# Residue replacements in a nanobody against transcription-repair coupling factor

The target was transcription-repair coupling factor from Chitinophagaceae.

Target sequence: MELKNSFVHHVYFWLKNPESKEDLQKLVEGLQVLSVVKEIKAFHIGKPAPTNREVIDSSYAVSWLNVFETEEDERIYQSHPLHLKFIADYSMLWQKVIVYDSLQF

Starting nanobody, numbered sequentially along the chain: QVQLVESGGGLVQAGGSLRLSCTASGYGYRTYMRAWYRQAPGKERELVAAIFSGGTLIYADSVKGRFTISRDNTKNTVSLQMDSLKPEDTAVYYCNAILIDTSERALLNFWGQGTQVTVSS

The two are predicted to dock like this:
């Protein structure tokens, strides 16, 4: 089923302590709380899949995929109190974050 | 290279005040968030105050009304004014910055070395 009328916001996190299962679990729990923001129409919290082709970058710890209806909904999410609190409470766990935003053709 | 340099810690009596300061250096980075965290012995590091690039402020409940975070963009400095200090405010205070690396297109997280604040009763 095709995602229609969608803005996709996809975030990858690298942990400061990549071998810490405790830190990984804390980050996932923070994202689960963040996922209740009403503007998020769908989401996925993932780990690197066990795939090994040379073009696959599996160096991240957590993948955070979000589907919004519009670009404005994503802007509301960015300034949402739950999102800012997530950053403030959990950013000590990561060293790097990369973001890919996309619109439907 | 990003460097965060903290100052202003020390010993103070309950009811007193301290002002912490943190200056960031580095080229090509824009600020996403500047913050102060603290860690008391035997406890996890916790947020004290944050200021986002758009101006939004967050304070921990335990410091609201007593602490004020502020930013001076001309000096690239963030400060934490701490008033009405209590013994439970005793901790190492850490300056934090989440910066935008435009060349790598990433958010990067940086920390200062920490400065001790001790509040005697």
């Amino acid at each position: 089923m095709e995602l229609k009328n969608s803005f996709v916001h996809h975030v990858y996190f690298w942990l400061k302590n990549p071998e810490s299962k405790e830190d990984l679990q804390k980050l996932v729990e923070g994202l689960q709380v963040l996922s209740v923001v009403k503007e998020i129409k769908a989401f996925h919290i993932g780990k690197p899949a066990p795939t090994n082709r040379e073009v696959i970058d599996s160096s991240y710890a957590v993948s955070w995929l979000n589907v919004f209806e519009t670009e404005e909904d994503e802007r509301i999410y960015q300034s949402h109190p739950l999102h800012l609190k997530f950053i403030a409470d959990y950013s000590m766990l990561w060293q790097k974050v990369i973001v890919y935003d996309s619109l439907q053709f | 290279q990003v460097q965060l340099v903290e100052s202003g810690g020390g010993l103070v009596q309950a009811g007193g005040s301290l002002r912490l300061s943190c200056t960031a250096s580095g080229y090509g980075y824009r600020t996403y968030m500047r913050a102060w965290y603290r860690q008391a012995p035997g406890k996890e590091r916790e947020l004290v105050a944050a200021i986002f690039s758009g101006g939004t402020l967050i304070y921990a409940d335990s410091v609201k009304g007593r602490f004020t975070i502020s930013r001076d963009n001309t000096k690239n400095t963030v400060s934490l004014q701490m008033d009405s200090l209590k013994p439970e405010d005793t901790a190492v205070y850490y300056c934090n910055a989440i910066l935008i690396d435009t060349s790598e297109r990433a958010l990067l997280n940086f920390w200062g070395q920490g400065t001790q604040v001790t509040v005697s009763s």

All structures and effects reported here were predicted computationally rather than measured.

## Trial 1. F52L and I98Y

Here F52L with I98Y sharply lowered predicted binding relative to the starting design. In CDR2, F52 had rested against target L84 and I87, whereas leucine only grazed L84. In CDR3, Y98 exchanged target S91 for I87 and W94, hydrogen-bonding to the latter. Lost aromatic packing at 52 may have outweighed these additions, but neither replacement was isolated.

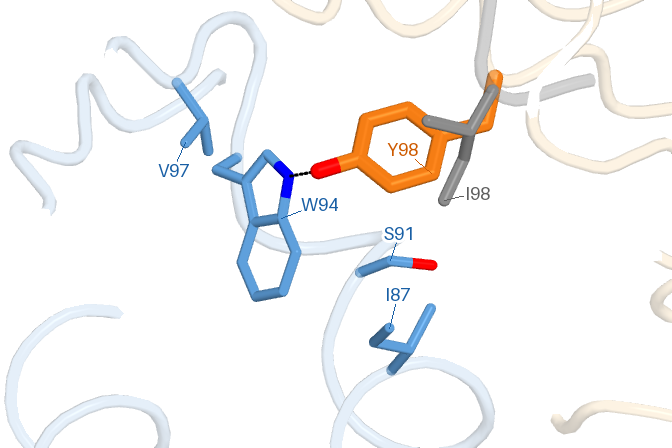
I98Y beside target I87, S91, W94 and V97, with the old side chain gray, the new one orange and target residues blue. The close-ups each come from a single predicted structure, whose polar contacts are dashed; the text counts only contacts that most of the models share.

## Trial 2. Y32V

The binder received Y32V in CDR1, and predicted binding declined steeply. Tyrosine had lain against I87 on a target helix, and the variant could not be placed reliably. Valine was perhaps too short to supply packing that this interface needed.

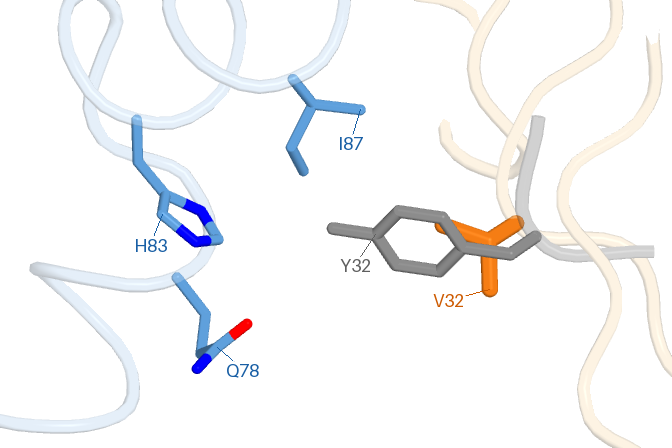
Y32V near target Q78, H83 and I87.

## Trial 3. A106R and L107I

With A106R and L107I in CDR3, modelled affinity fell far below the running best. A106 had contacted target K96, and the L107 backbone had hydrogen-bonded to target V97. No dependable binding geometry emerged, so repulsion between arginine and that lysine remained a conjecture.

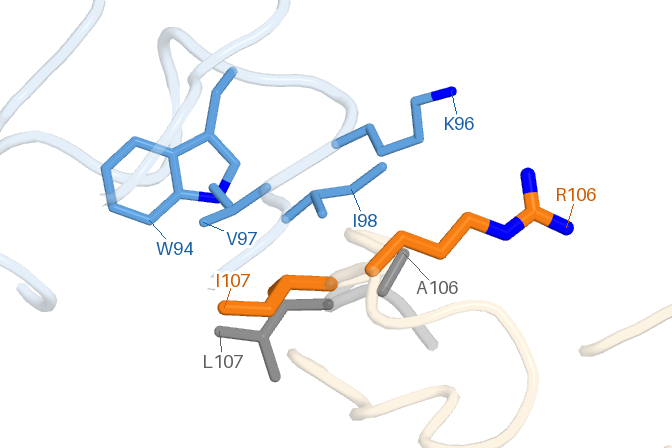
A106R and L107I laid onto the earlier pose, near target K96, V97 and I98.

## Trial 4. I98T and N109Y

The predicted effect of I98T with N109Y in CDR3 was strongly detrimental. Binder I98 had touched target S91, while N109 had hydrogen-bonded to the target backbone at S91, W94 and Q95. The variant's placement was uncertain; tyrosine may have been too bulky for the asparagine's site.

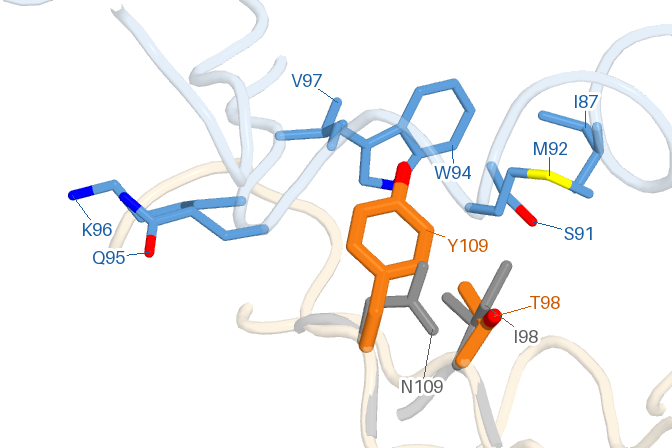
I98T and N109Y superimposed on the earlier pose, near target S91, W94 and Q95.

## Trial 5. L107M and N109V

The computed consequence of L107M with N109V was stronger binding, and this variant became the running best. Methionine preserved the backbone bond to target V97. Valine stayed against target W94 but gave up asparagine's hydrogen bonds. These contacts did not explain the gain or reveal which replacement produced it.

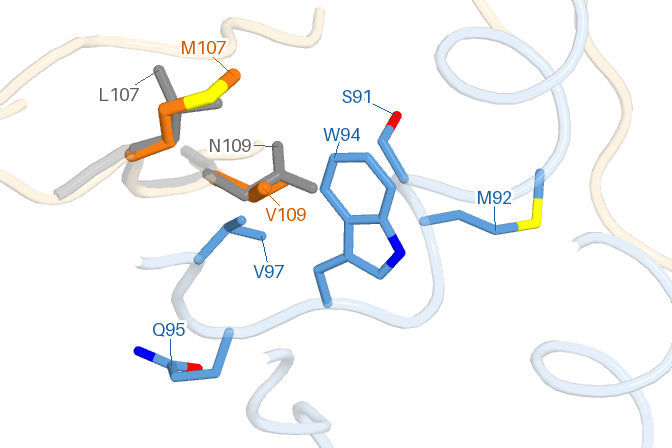
L107M and N109V with target S91, W94, Q95 and V97.

## Trial 6. I98F and L108Y

Here I98F with L108Y in CDR3 raised predicted binding, and both were carried forward. Where isoleucine had met target S91, phenylalanine reached I87, W94 and V97, and binder M33 also gained contact with I87. Tyrosine, like leucine, lay against target K96. Fuller coverage of the hydrophobic patch was a plausible cause, although either replacement could have contributed.

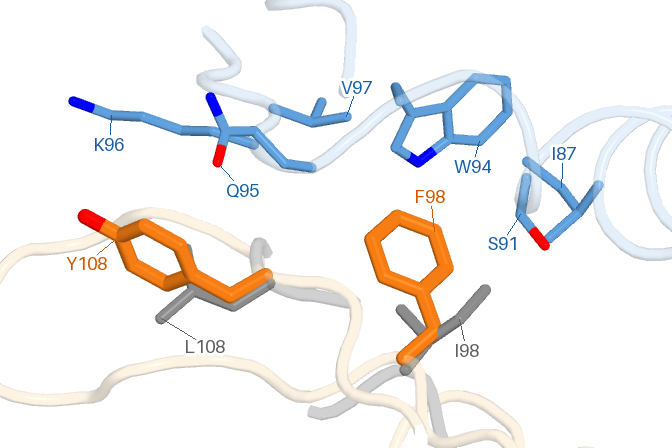
I98F and L108Y among target I87, W94, K96 and V97.

## Trial 7. F52W and V109I

F52W and V109I were introduced, and the predicted outcome was a large decline. Isoleucine retained contact with target W94 without valine's backbone bond to Q95. Tryptophan merely brushed target Q78 and L84, the binder shifted, and its Y32 and M33 parted from target I87. The larger side chains may have prevented close seating.

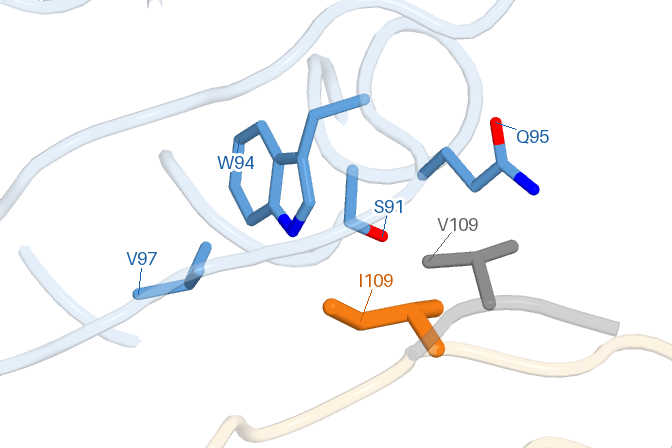
V109I beside target S91, W94, Q95 and V97.

## Trial 8. F52Y

For F52Y, expected affinity dropped well below the running best. Tyrosine kept phenylalanine's contacts with target L84 and I87 and added a hydrogen bond to the L84 backbone, but binder M33 lost I87. Accommodating the hydroxyl apparently cost more than its bond returned.

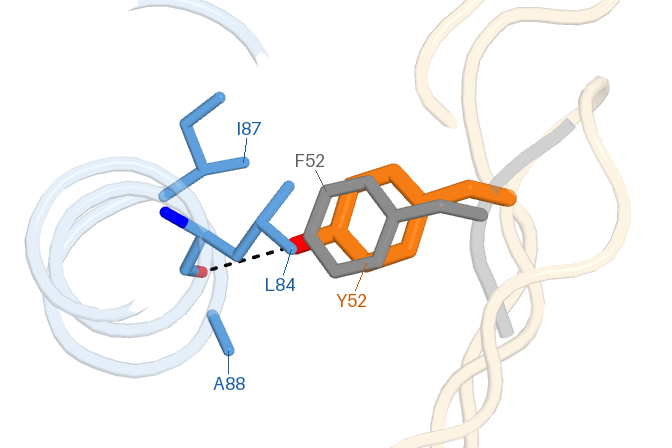
F52Y with target L84, I87 and A88.

## Trial 9. A50V and Y108E

The modelled effect of A50V with Y108E was severely detrimental. In CDR2, valine met target A88 more fully than alanine had, while binder M33 lost that contact. Glutamate only skimmed target Q95 and K96, suggesting that an opposite charge did not substitute for tyrosine's packing along the lysine. Either replacement could have caused the loss.

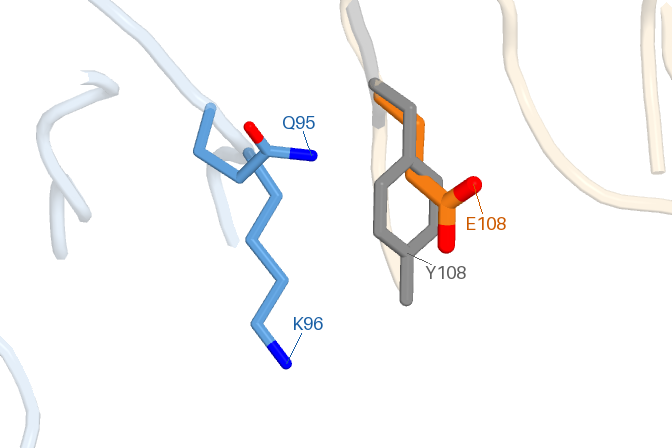
Y108E beside target Q95 and K96.

## Trial 10. Y108R and V109S

Y108R with V109S was predicted to weaken binding greatly. Arginine still lay against target K96, but brought two positive charges together. Serine replaced valine's packing with target W94 and backbone bond to Q95 with marginal contacts. Repulsion and lost nonpolar surface may both have mattered.

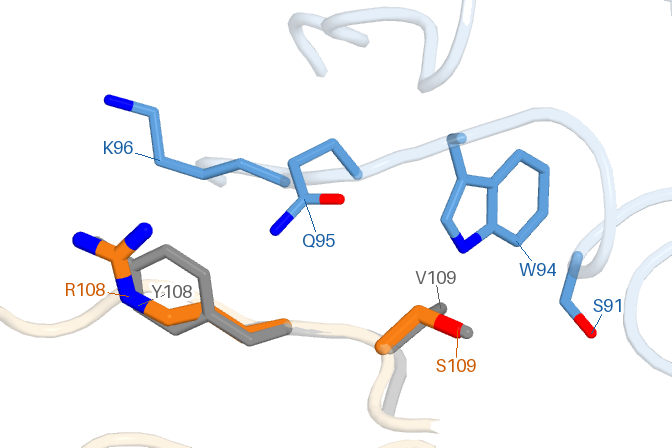
Y108R and V109S near target S91, W94, Q95 and K96.

## Trial 11. Y32N

Here Y32N lowered computed binding substantially. Asparagine scarcely reached target I87, where tyrosine had rested, and a new contact between binder M107 and target V97 did not compensate. A small polar amide was probably a poor neighbour for the hydrophobic isoleucine.

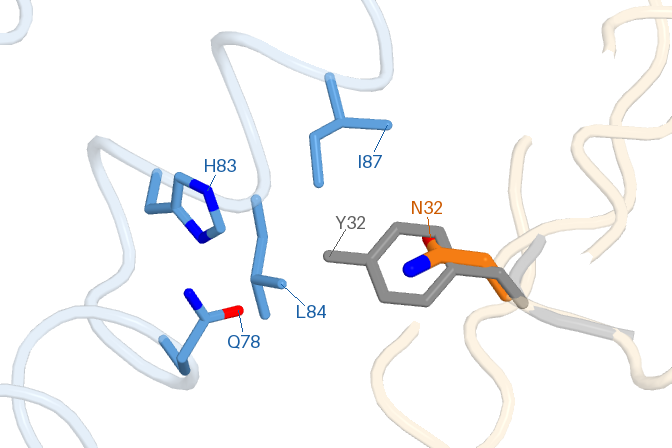
Y32N near target Q78, H83, L84 and I87.

## Trial 12. M107D and Y108Q

The binder received M107D and Y108Q, and predicted binding declined sharply. The original residues had supplied the backbone bond to target V97 and packing against K96. The variant had no trustworthy pose, possibly because aspartate favors strand pairing poorly and glutamine lacks a broad ring.

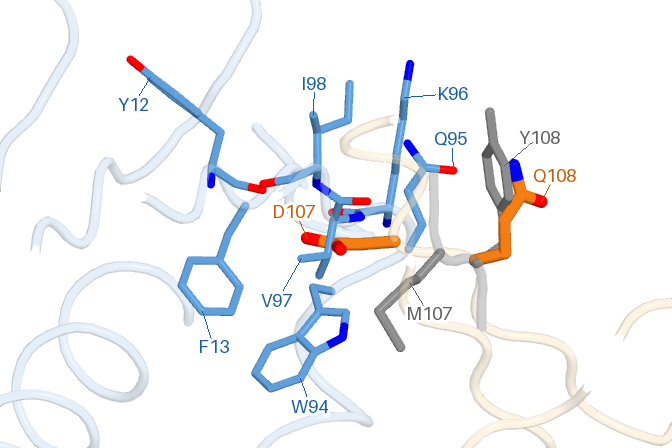
M107D and Y108Q laid onto the earlier pose, near target Q95, K96, V97 and I98.

## Trial 13. L57I and M107L

With L57I and M107L, modelled affinity fell far short of the running best. L57 in CDR2 had made no persistent target contact, and leucine at 107 had formed the same backbone bond to target V97 as methionine in the starting design. The variant nevertheless could not be positioned reliably, which the contacts left unexplained.

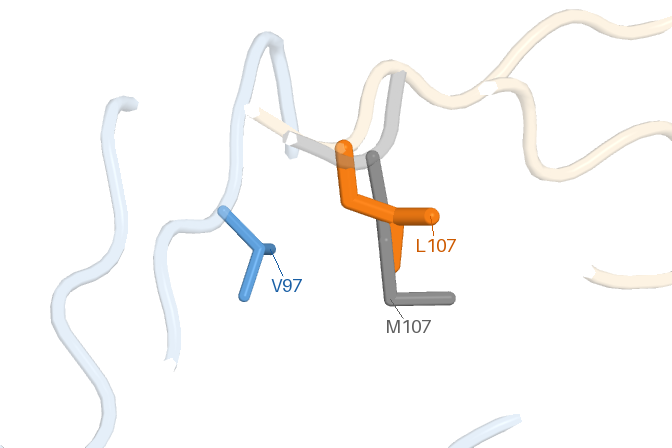
M107L beside target V97.

## Trial 14. A106D and V109W

The expected effect of A106D with V109W was highly detrimental. Alanine had lightly touched target K96, V97 and I98, while valine had engaged W94 and Q95. The new complex was too uncertain to interpret, although crowding by tryptophan or the cost of desolvating aspartate was conceivable.

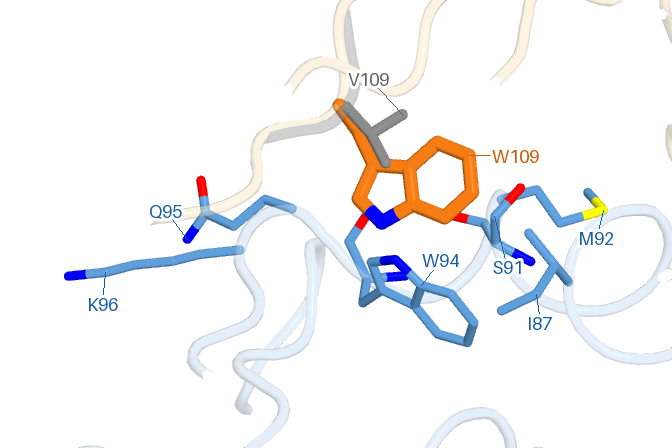
V109W superimposed on the earlier pose, near target S91, M92, W94 and Q95.

## Trial 15. V109N

The predicted consequence of V109N was strengthened binding, making this reversion the running best. Asparagine kept the backbone bond to target Q95 and replaced valine's packing with hydrogen bonds to the S91 and W94 backbones and the S91 side chain. These apparently outweighed the lost contacts of binder Y37 with target S91 and binder R45 with target M92. The result hinted that M107 had driven the gain in trial 5, although the surrounding residues had since changed.

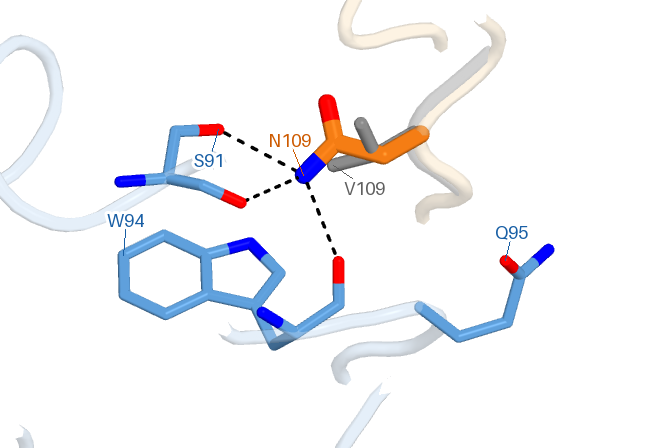
V109N with target S91, W94 and Q95.

## Trial 16. Y32I and N109I

Here Y32I with N109I lowered predicted binding. I32 lost tyrosine's contact with target I87. I109 lay against target S91 and W94 and kept the backbone bond to Q95, but could not reproduce the amide's hydrogen bonds. Their loss was a likely contributor, though it was not isolated here.

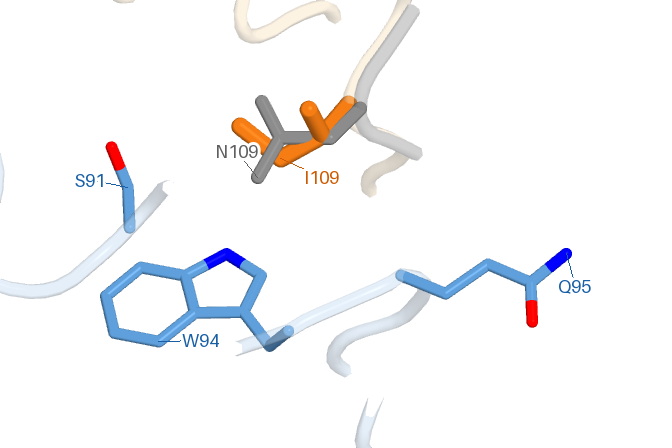
N109I with target S91, W94 and Q95.

## Trial 17. N96F and F98W

N96F and F98W were introduced in CDR3, and computed binding declined greatly. F96 turned a glancing contact with target S91 into packing, and W98 covered target I87, W94 and V97 as phenylalanine had. Binder N109 gained packing with target W94, while binder M33 lost target A88. Two enlarged side chains may have crowded the site, but the contacts hardly explained so large a loss.

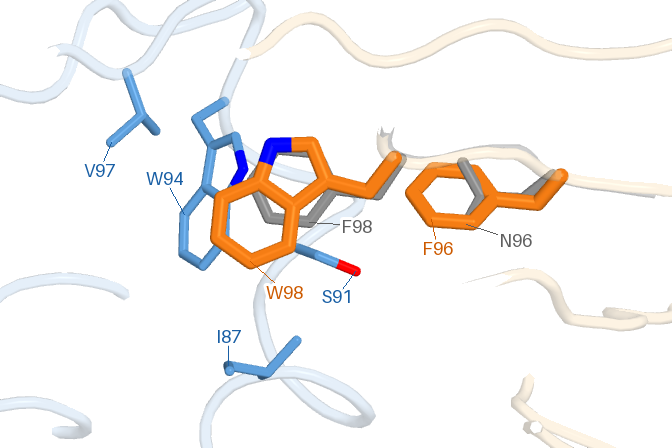
N96F and F98W among target I87, S91, W94 and V97.

## Trial 18. Y32V

With Y32V, predicted affinity stayed about level with the running best, which was retained. Valine lost tyrosine's contact with target I87, while binder F52 gained target A88 and binder M107 added packing against target V97. The contrast with trial 2 suggested that Y32 mattered less once binder F98 and M33 also covered I87.

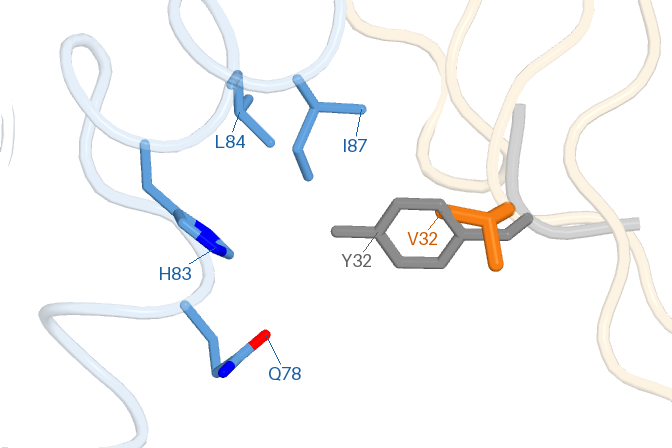
Y32V near target Q78, H83, L84 and I87.

## The final design and the target's preferences

The best design came from trial 15. It carried I98F, L107M and L108Y, had a confidently modelled interface, and was predicted to bind far better than the starting nanobody.

Final sequence: QVQLVESGGGLVQAGGSLRLSCTASGYGYRTYMRAWYRQAPGKERELVAAIFSGGTLIYADSVKGRFTISRDNTKNTVSLQMDSLKPEDTAVYYCNAFLIDTSERAMYNFWGQGTQVTVSS

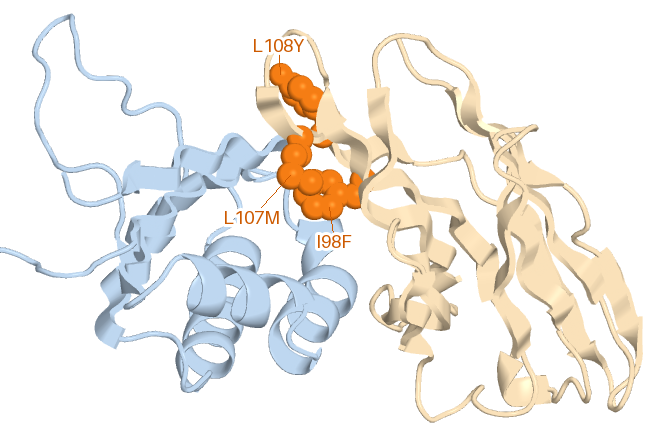
The final complex, with the target pale blue, the binder pale orange and side chains differing from the start as orange spheres.

The predictions favored a binder that covered the target's helical surface at L84, I87 and A88 while pairing with its strand at Q95 to V97. Phenylalanine suited binder position 52, against target L84 and I87, and position 98, spanning target I87, W94 and V97. Along the strand, the favored combination was a small A106, methionine at 107, tyrosine at 108 against target K96, and asparagine at 109 hydrogen-bonded to target S91 and W94. Binder framework residues Y37, L47 and W111 contacted target A88 or M92, and binder E44 formed a salt bridge with target K26, but none was varied.

The predictions argued against tyrosine at binder position 52 and asparagine at 32; valine at 32 was tolerated only in the improved interface. Evidence from paired replacements also discouraged charges at 106 to 108, large aromatics at 109, leucine or tryptophan at 52, and further bulk at 96 and 98. An added contact or hydrogen bond was not in itself enough to improve predicted binding.